# Nanobody swaps against a Porphyromonas DUF4286 domain-containing protein

Starting nanobody: QVQLQESGGGLVQAGGSLRLSCAASAALSSLLGVGWYRQAPGKERAAAAAAFRSGNTFAADSVKGRFTISRDNAKNTVYLQMNSLKPEDTAVYYCAALVRDGIWTNYWGQGTQVTVSS

Target: MDKYIYNITFHVSKAVSKEVLEYIKTSLIPIWNGYSHWDTPRLMRVHTPQEDVEAFALQYEVKSIDRLSEFNEHTDKALLLLLDAYPQKVMPFSVLMQEEVWDA

Folding the sequences together gives this model.
């Protein structure tokens, strides 16, 4: 079966990176976990050579690729609240990925 | 689905200015935001600046005060005004838009080269 991963990476000004990380853990993730067609969140610090930001990647395993449009109410509100809570400090980047299989 | 086209790159001497443009094939109001990443030779892509639909912006500390981002909704175009350019600003500049394609997803332009000579 095809496995899809939604990844959103938050580039965050270093001055507020601890606060933003805590917001992601305590405010964003609980809301996003309410969406029934994905699960298995992973939150990672991205080791980036860019010295003036920190980066945090949040990934979800997507259970039903055909239902992503139903996600909008969960993702839009929580994401917009994060951006407005930390004005000028956060730049999100997101991508939908599909696992590729190979002989290992 | 959304296409982005960058323009305005080139060669400029240190202390000079350039204005980059990113024209979107969709209304800017339909995008959460449009931003700029840059990739210097031998380095990974770095976040530089973004403008969001709400009027909020982002700028990395290395470009704050020198780079200004603005939007022209009538032309579906985002501009990056780069002033007081330094050789360390030399990079390929990529426009990226956060587009709702089921879920918010980034789409990329082709990139435009900026070269700052000392």
């Amino acid at each position: 079966m095809d496995k899809y991963i939604y990844n959103i990476t938050f580039h965050v000004s270093k001055a507020v990176s601890k606060e933003v990380l805590e917001y992601i853990k305590t405010s964003l993730i609980p809301i996003w976990n309410g969406y029934s067609h994905w699960d298995t969140p992973r939150l990672m610090r991205v080791h980036t050579p860019q010295e003036d930001v920190e980066a945090f990647a949040l990934q979800y395993e997507v259970k039903s690729i055909d239902r992503l449009s139903e996600f909008n109410e969960h993702t839009d509100k929580a994401l917009l609240l994060l951006l407005d809570a930390y004005p000028q400090k956060v730049m999100p980047f997101s991508v939908l990925m599909q696992e590729e299989v190979w002989d290992a | 689905q959304v296409q982005l086209q960058e323009s305005g790159g080139g060669l400029v001497q240190a202390g000079g200015s350039l204005r980059l443009s990113c024209a979107a094939s969709a209304a800017l109001s339909s995008l959460l935001g449009v931003g700029w990443y840059r990739q210097a030779p031998g380095k990974e892509r770095a976040a530089a600046a973004a403008a969001f639909r709400s009027g909020n912006t982002f700028a990395a500390d290395s470009v704050k005060g020198r780079f200004t981002i603005s939007r022209d909704n009538a032309k579906n175009t985002v501009y990056l005004q780069m002033n007081s350019l330094k050789p360390e600003d030399t990079a390929v500049y990529y426009c990226a838009a956060l587009v709702r394609d089921g879920i918010w997803t980034n789409y990329w332009g082709q990139g435009t080269q900026v070269t700052v000579s000392s």

The nanobody lays its framework and CDR2 across the target strand bearing M91, P92 and F93. CDR1 meets helical target residues L79 and L80, while CDR3 reaches target Y6, F71, D76 and S94. Numbering is sequential along each chain.

All structures and outcomes here are computed, not measured. Each mutant is made from, and compared with, the best design so far, called the parent.

## 1. N56Y/F58M

With N56Y/F58M in CDR2, predicted binding is greatly weakened. The parent's N56 hydrogen-bonds to the backbone of target L83 and Q88, and F58 rests on target K89, V90 and M91. The mutant has no reliable placement, and either swap could be responsible.

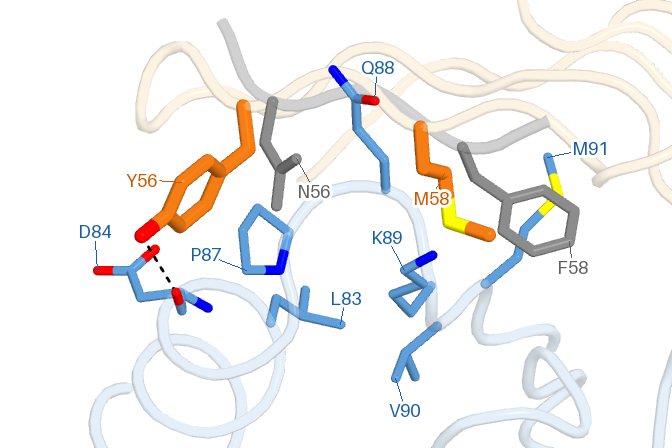
N56Y/F58M near target L83, Q88 and M91, with old side chains gray, new ones orange and target residues blue. Only one of the repeated predictions is pictured each time, with dashes for its possible hydrogen bonds; the description keeps to bonds found in a majority of the models.

## 2. G35S/S54N/I103Y

The binding outlook for G35S/S54N/I103Y is likely positive. S35 leans on target M91, which glycine only grazed, and the longer N54 reaches target D84 with a hydrogen bond. Y103 keeps target Y6 and F71, trading W38 for L68 and L96. Any could contribute, and all three carry forward.

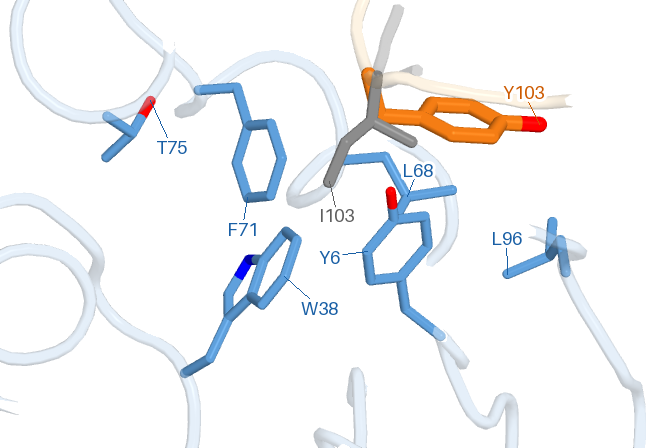
I103Y among target Y6, W38, L68, F71 and L96.

## 3. F58Q/W104L

At first pass, F58Q/W104L is predicted to hurt binding badly. No dependable pose emerges. Two aromatics go at once: F58 from the target strand, and W104, which touches target F71 and L79 and hydrogen-bonds to D76. Leucine's side chain cannot supply that bond.

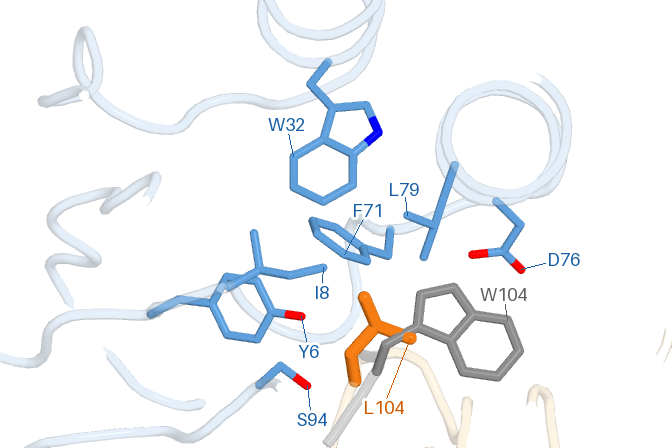
W104L laid onto the parent's pose, near target F71, D76 and L79.

## 4. L32V/N56G

For L32V/N56G, the computed verdict is a loss. L32 covers target L79, L80 and L83, whereas the shorter valine merely brushes the last two. Glycine gives up N56's hydrogen bonds to target D84 and the L83 backbone. Both side chains seem to need their reach.

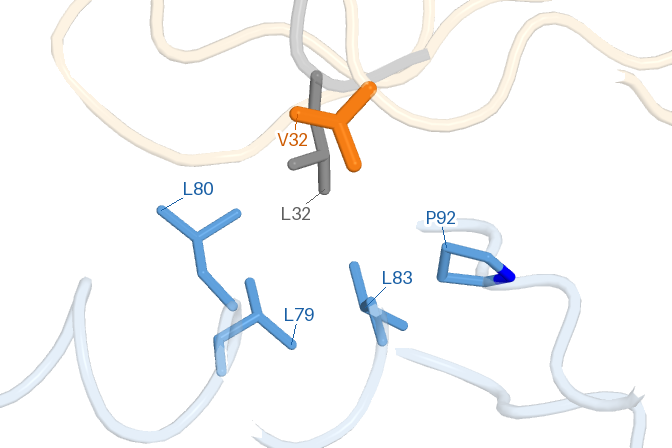
L32V beside target L79, L80 and L83.

## 5. N56G/F58S

The N56G/F58S variant is predicted to bind much worse. Its position on the target is uncertain. Since N56G still allowed a pose in mutant 4, suspicion falls on serine, too small to replace F58's ring over target K89 to M91.

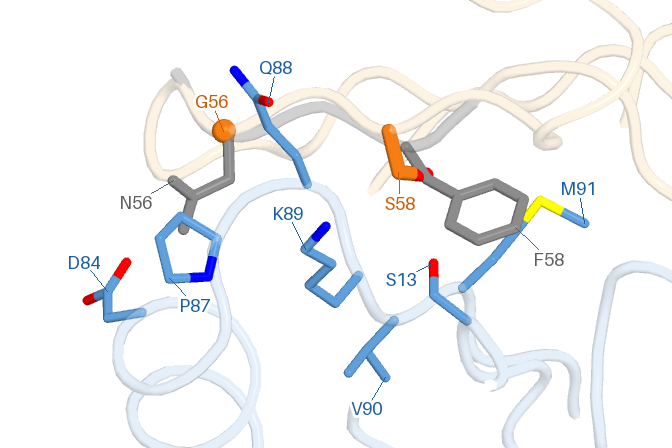
N56G/F58S laid onto the parent's pose, near target D84, P87 and M91.

## 6. N54S/V99A/Y103D

In the prediction, N54S/V99A/Y103D looks like a step backward. S54 loses the bond to target D84, and position 99 makes no lasting contact either way. D103 abandons target Y6, L68, F71 and L96, plausibly because a charge is costly to bury in this hydrophobic patch.

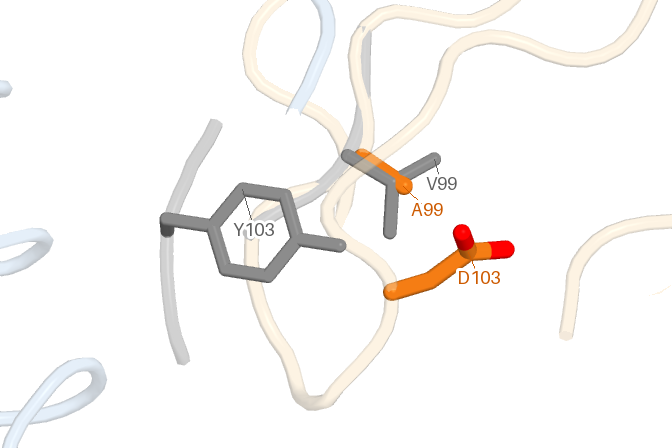
V99A/Y103D with the old binder laid onto the new pose, and no target residue near enough to draw.

## 7. R53H/N56K/L98W

When R53H/N56K/L98W enters the parent, predicted binding drops sharply. Yet H53 settles against target L80, and W98 keeps target P92 while adding L79 and a bond to S94. K56 loses asparagine's hydrogen bonds and forms no salt bridge with target D84. Binder L32 also leaves target L79. These losses may outweigh the additions.

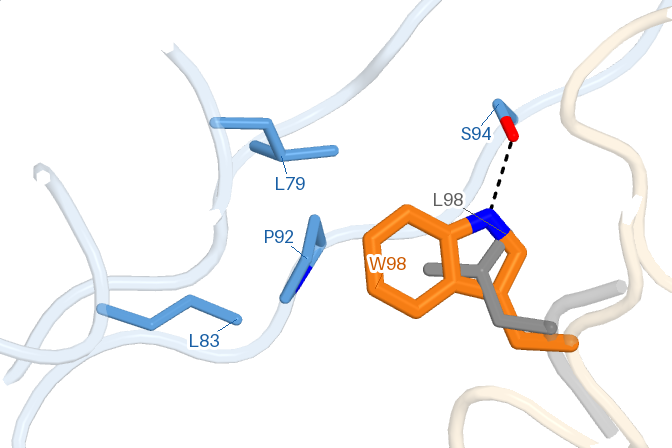
L98W beside target L79, L83, P92 and S94.

## 8. G102Q/W104F

G102Q/W104F has a likely negative binding outlook. Position 102 only skims the target before and after. F104 touches target N72 but loses tryptophan's contacts, including the D76 bond and backbone bonds to target Y6 and S94. Binder R100 also leaves target F71, suggesting that CDR3 shifts.

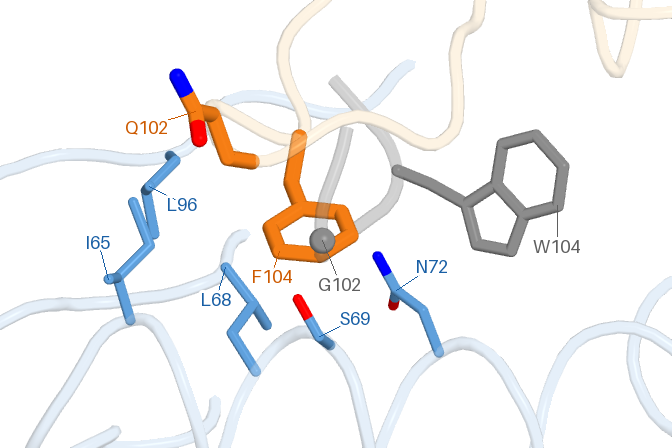
G102Q/W104F with the old binder laid onto the new pose, near target L68, N72 and L96.

## 9. A50D/F52L

A quick look at A50D/F52L shows a large predicted cost to binding. The mutant cannot be placed with confidence. Aspartate would put a charge where A50 meets target M91, and leucine removes the ring spanning target L83 and P92. Either could be disruptive.

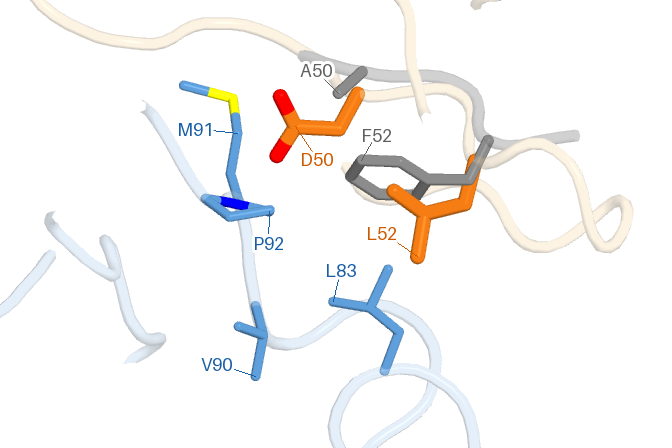
A50D/F52L laid onto the parent's pose, near target L83, M91 and P92.

## 10. F52Y/W104F

The modelled verdict on F52Y/W104F is a loss. Y52 keeps target L83 and P92, though binder L32 loses target L79 and L80. This time F104 retains its backbone bonds, but again lacks the bond to target D76, hinting that tryptophan's ring NH matters.

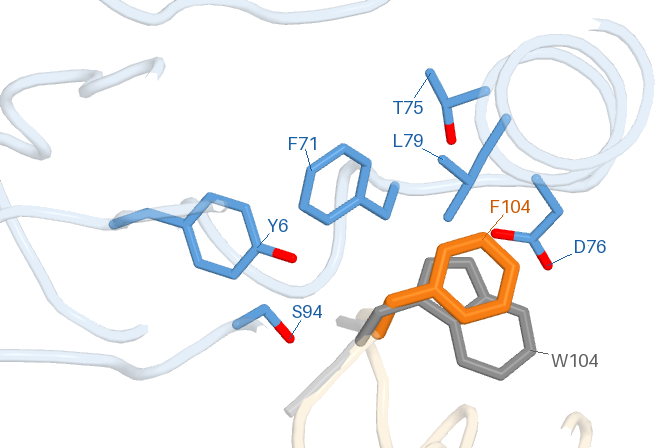
W104F among target Y6, F71, D76, L79 and S94.

## 11. N54S/Y103G/N106L

The N54S/Y103G/N106L variant is expected to bind far worse. No trustworthy pose remains. The swaps remove N54's bond to target D84, Y103's hydrophobic bulk and the N106 amide that bonds to the target S94 backbone. Their costs cannot be separated.

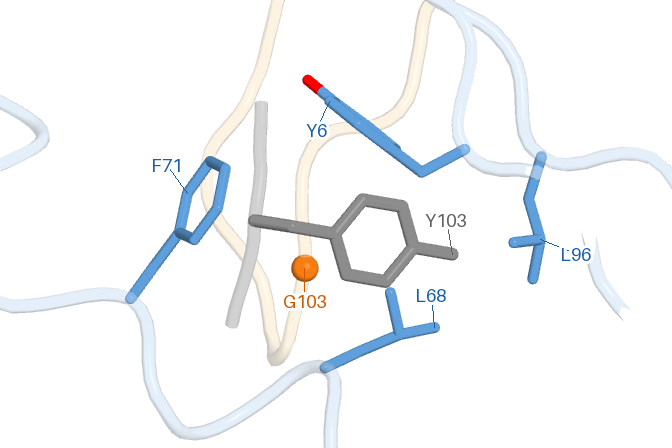
Y103G laid onto the parent's pose, near target Y6, L68, F71 and L96.

## 12. L32F/Y103I

As modelled, L32F/Y103I looks like an improvement. F32 meets the same target leucines, L79, L80 and L83, perhaps covering them more fully. I103 regains target W38 and drops L96, so tyrosine appears unnecessary here. Both swaps pass into the new parent.

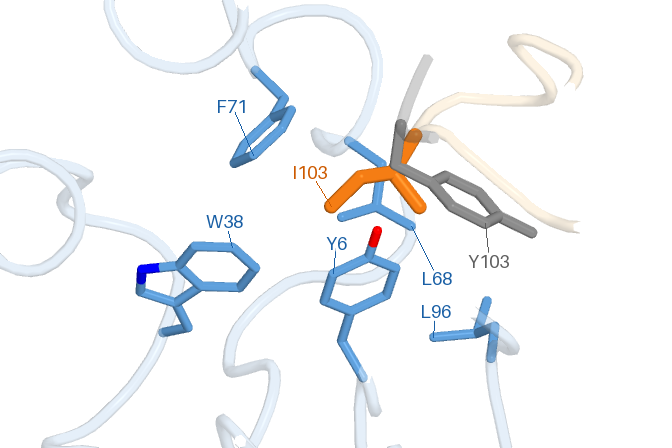
Y103I among target Y6, W38, L68, F71 and L96.

## 13. I103V/N106G

With I103V/N106G introduced, predicted binding improves. Valine keeps all of isoleucine's partners. G106 sheds asparagine's contacts but preserves the backbone pairing with target S94. Binder A96 and L98 now meet target F93, possibly because glycine lets CDR3 sit closer. Both swaps are kept.

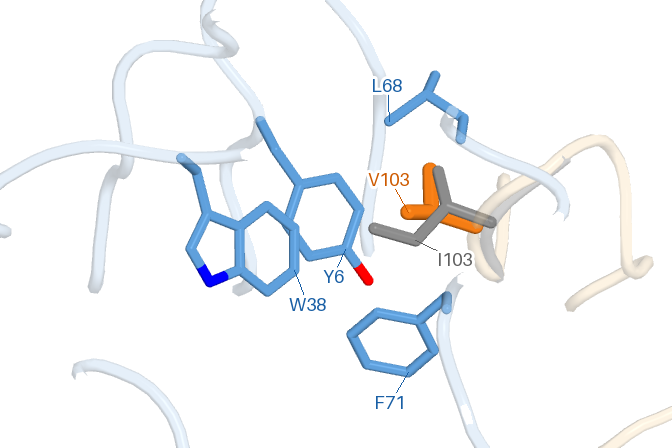
I103V among target Y6, W38, L68 and F71.

## 14. S35N/A50D

The predicted binding outlook for S35N/A50D is strongly negative. No convincing pose is found. S35 and A50 both touch target M91, and larger, more polar replacements probably crowd it. A50D also featured in mutant 9, though it is never tested alone.

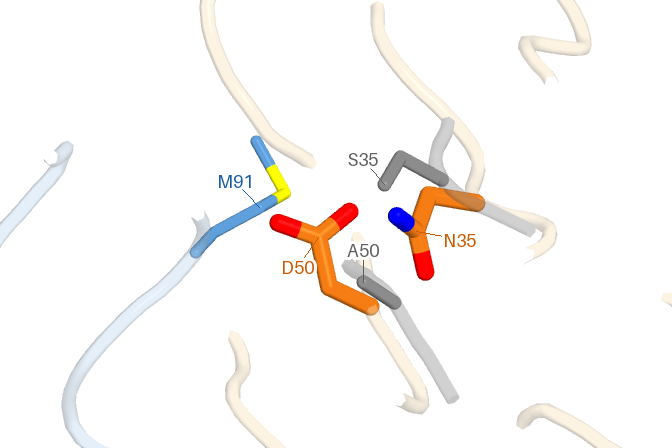
S35N/A50D laid onto the parent's pose, beside target M91.

## 15. N54G/R100D

On a first reading, N54G/R100D seems to hurt predicted binding severely. Glycine forfeits target L80 and D84. D100 bonds to target N72 but loses arginine's salt bridge with target D76 and its bond to the F71 backbone. An acid near D76 may also be repelled.

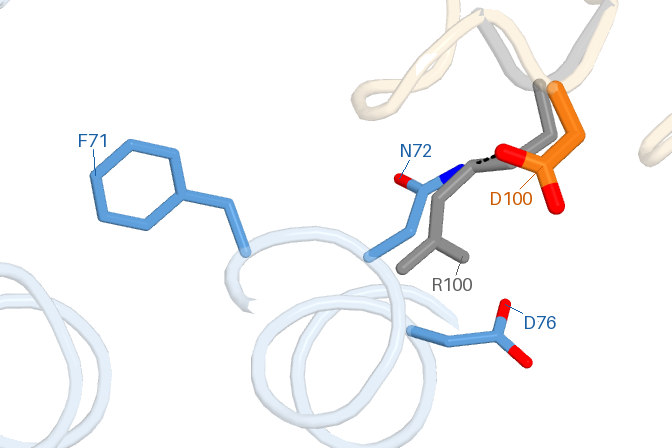
R100D near target F71, N72 and D76.

## 16. S35G/G106N

S35G/G106N receives a computed verdict of a loss. Both swaps restore starting residues. N106 regains its side-chain contacts with target F93 and S94, but binder A96 loses F93. G35 and binder A47 loosen from target M91, and binder Y37 loses its bond to target H11. The strand face seems to fit less snugly.

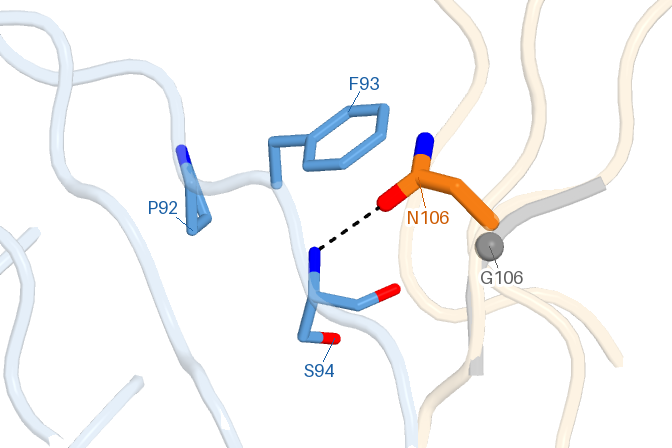
G106N beside target P92, F93 and S94.

## The best design and what the target wants

Mutant 13 is best overall, with a confidently modelled interface and far better predicted binding than the start. It carries L32F/G35S/S54N/I103V/N106G.

Final sequence: QVQLQESGGGLVQAGGSLRLSCAASAALSSLFGVSWYRQAPGKERAAAAAAFRNGNTFAADSVKGRFTISRDNAKNTVYLQMNSLKPEDTAVYYCAALVRDGVWTGYWGQGTQVTVSS

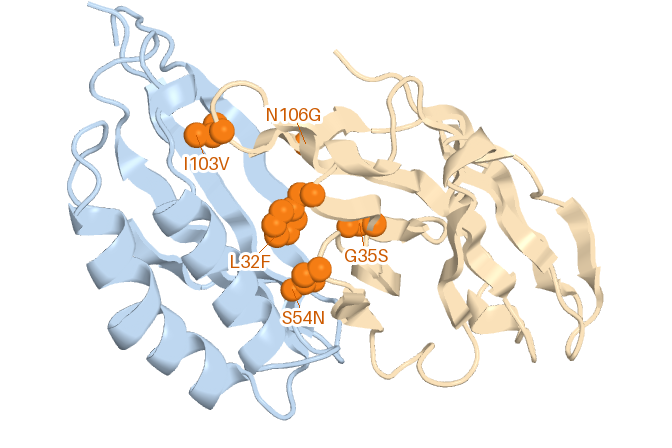
The final complex, target pale blue and binder pale orange, with side chains that differ from the start as orange spheres.

No swap was tested alone, so these preferences are inferences. The predictions favor close hydrophobic cover of the target strand: binder Y37, F52 and F58 around target M91, with small S35 and A50 beside them. They also favor a large hydrophobe at binder 32 for the helical leucines, and an uncharged, hydrophobic residue at 103 for target Y6, W38, L68 and F71, where valine suffices.

The target's acids are best met by donors: binder N54 and N56 for D84, and R100 and W104 for D76. Glycine at binder 106 appears sufficient for backbone pairing with target S94.

The predictions argue against acids at binder 50, 100 or 103, shortening 32, 54 or 56, and replacing F58 or W104.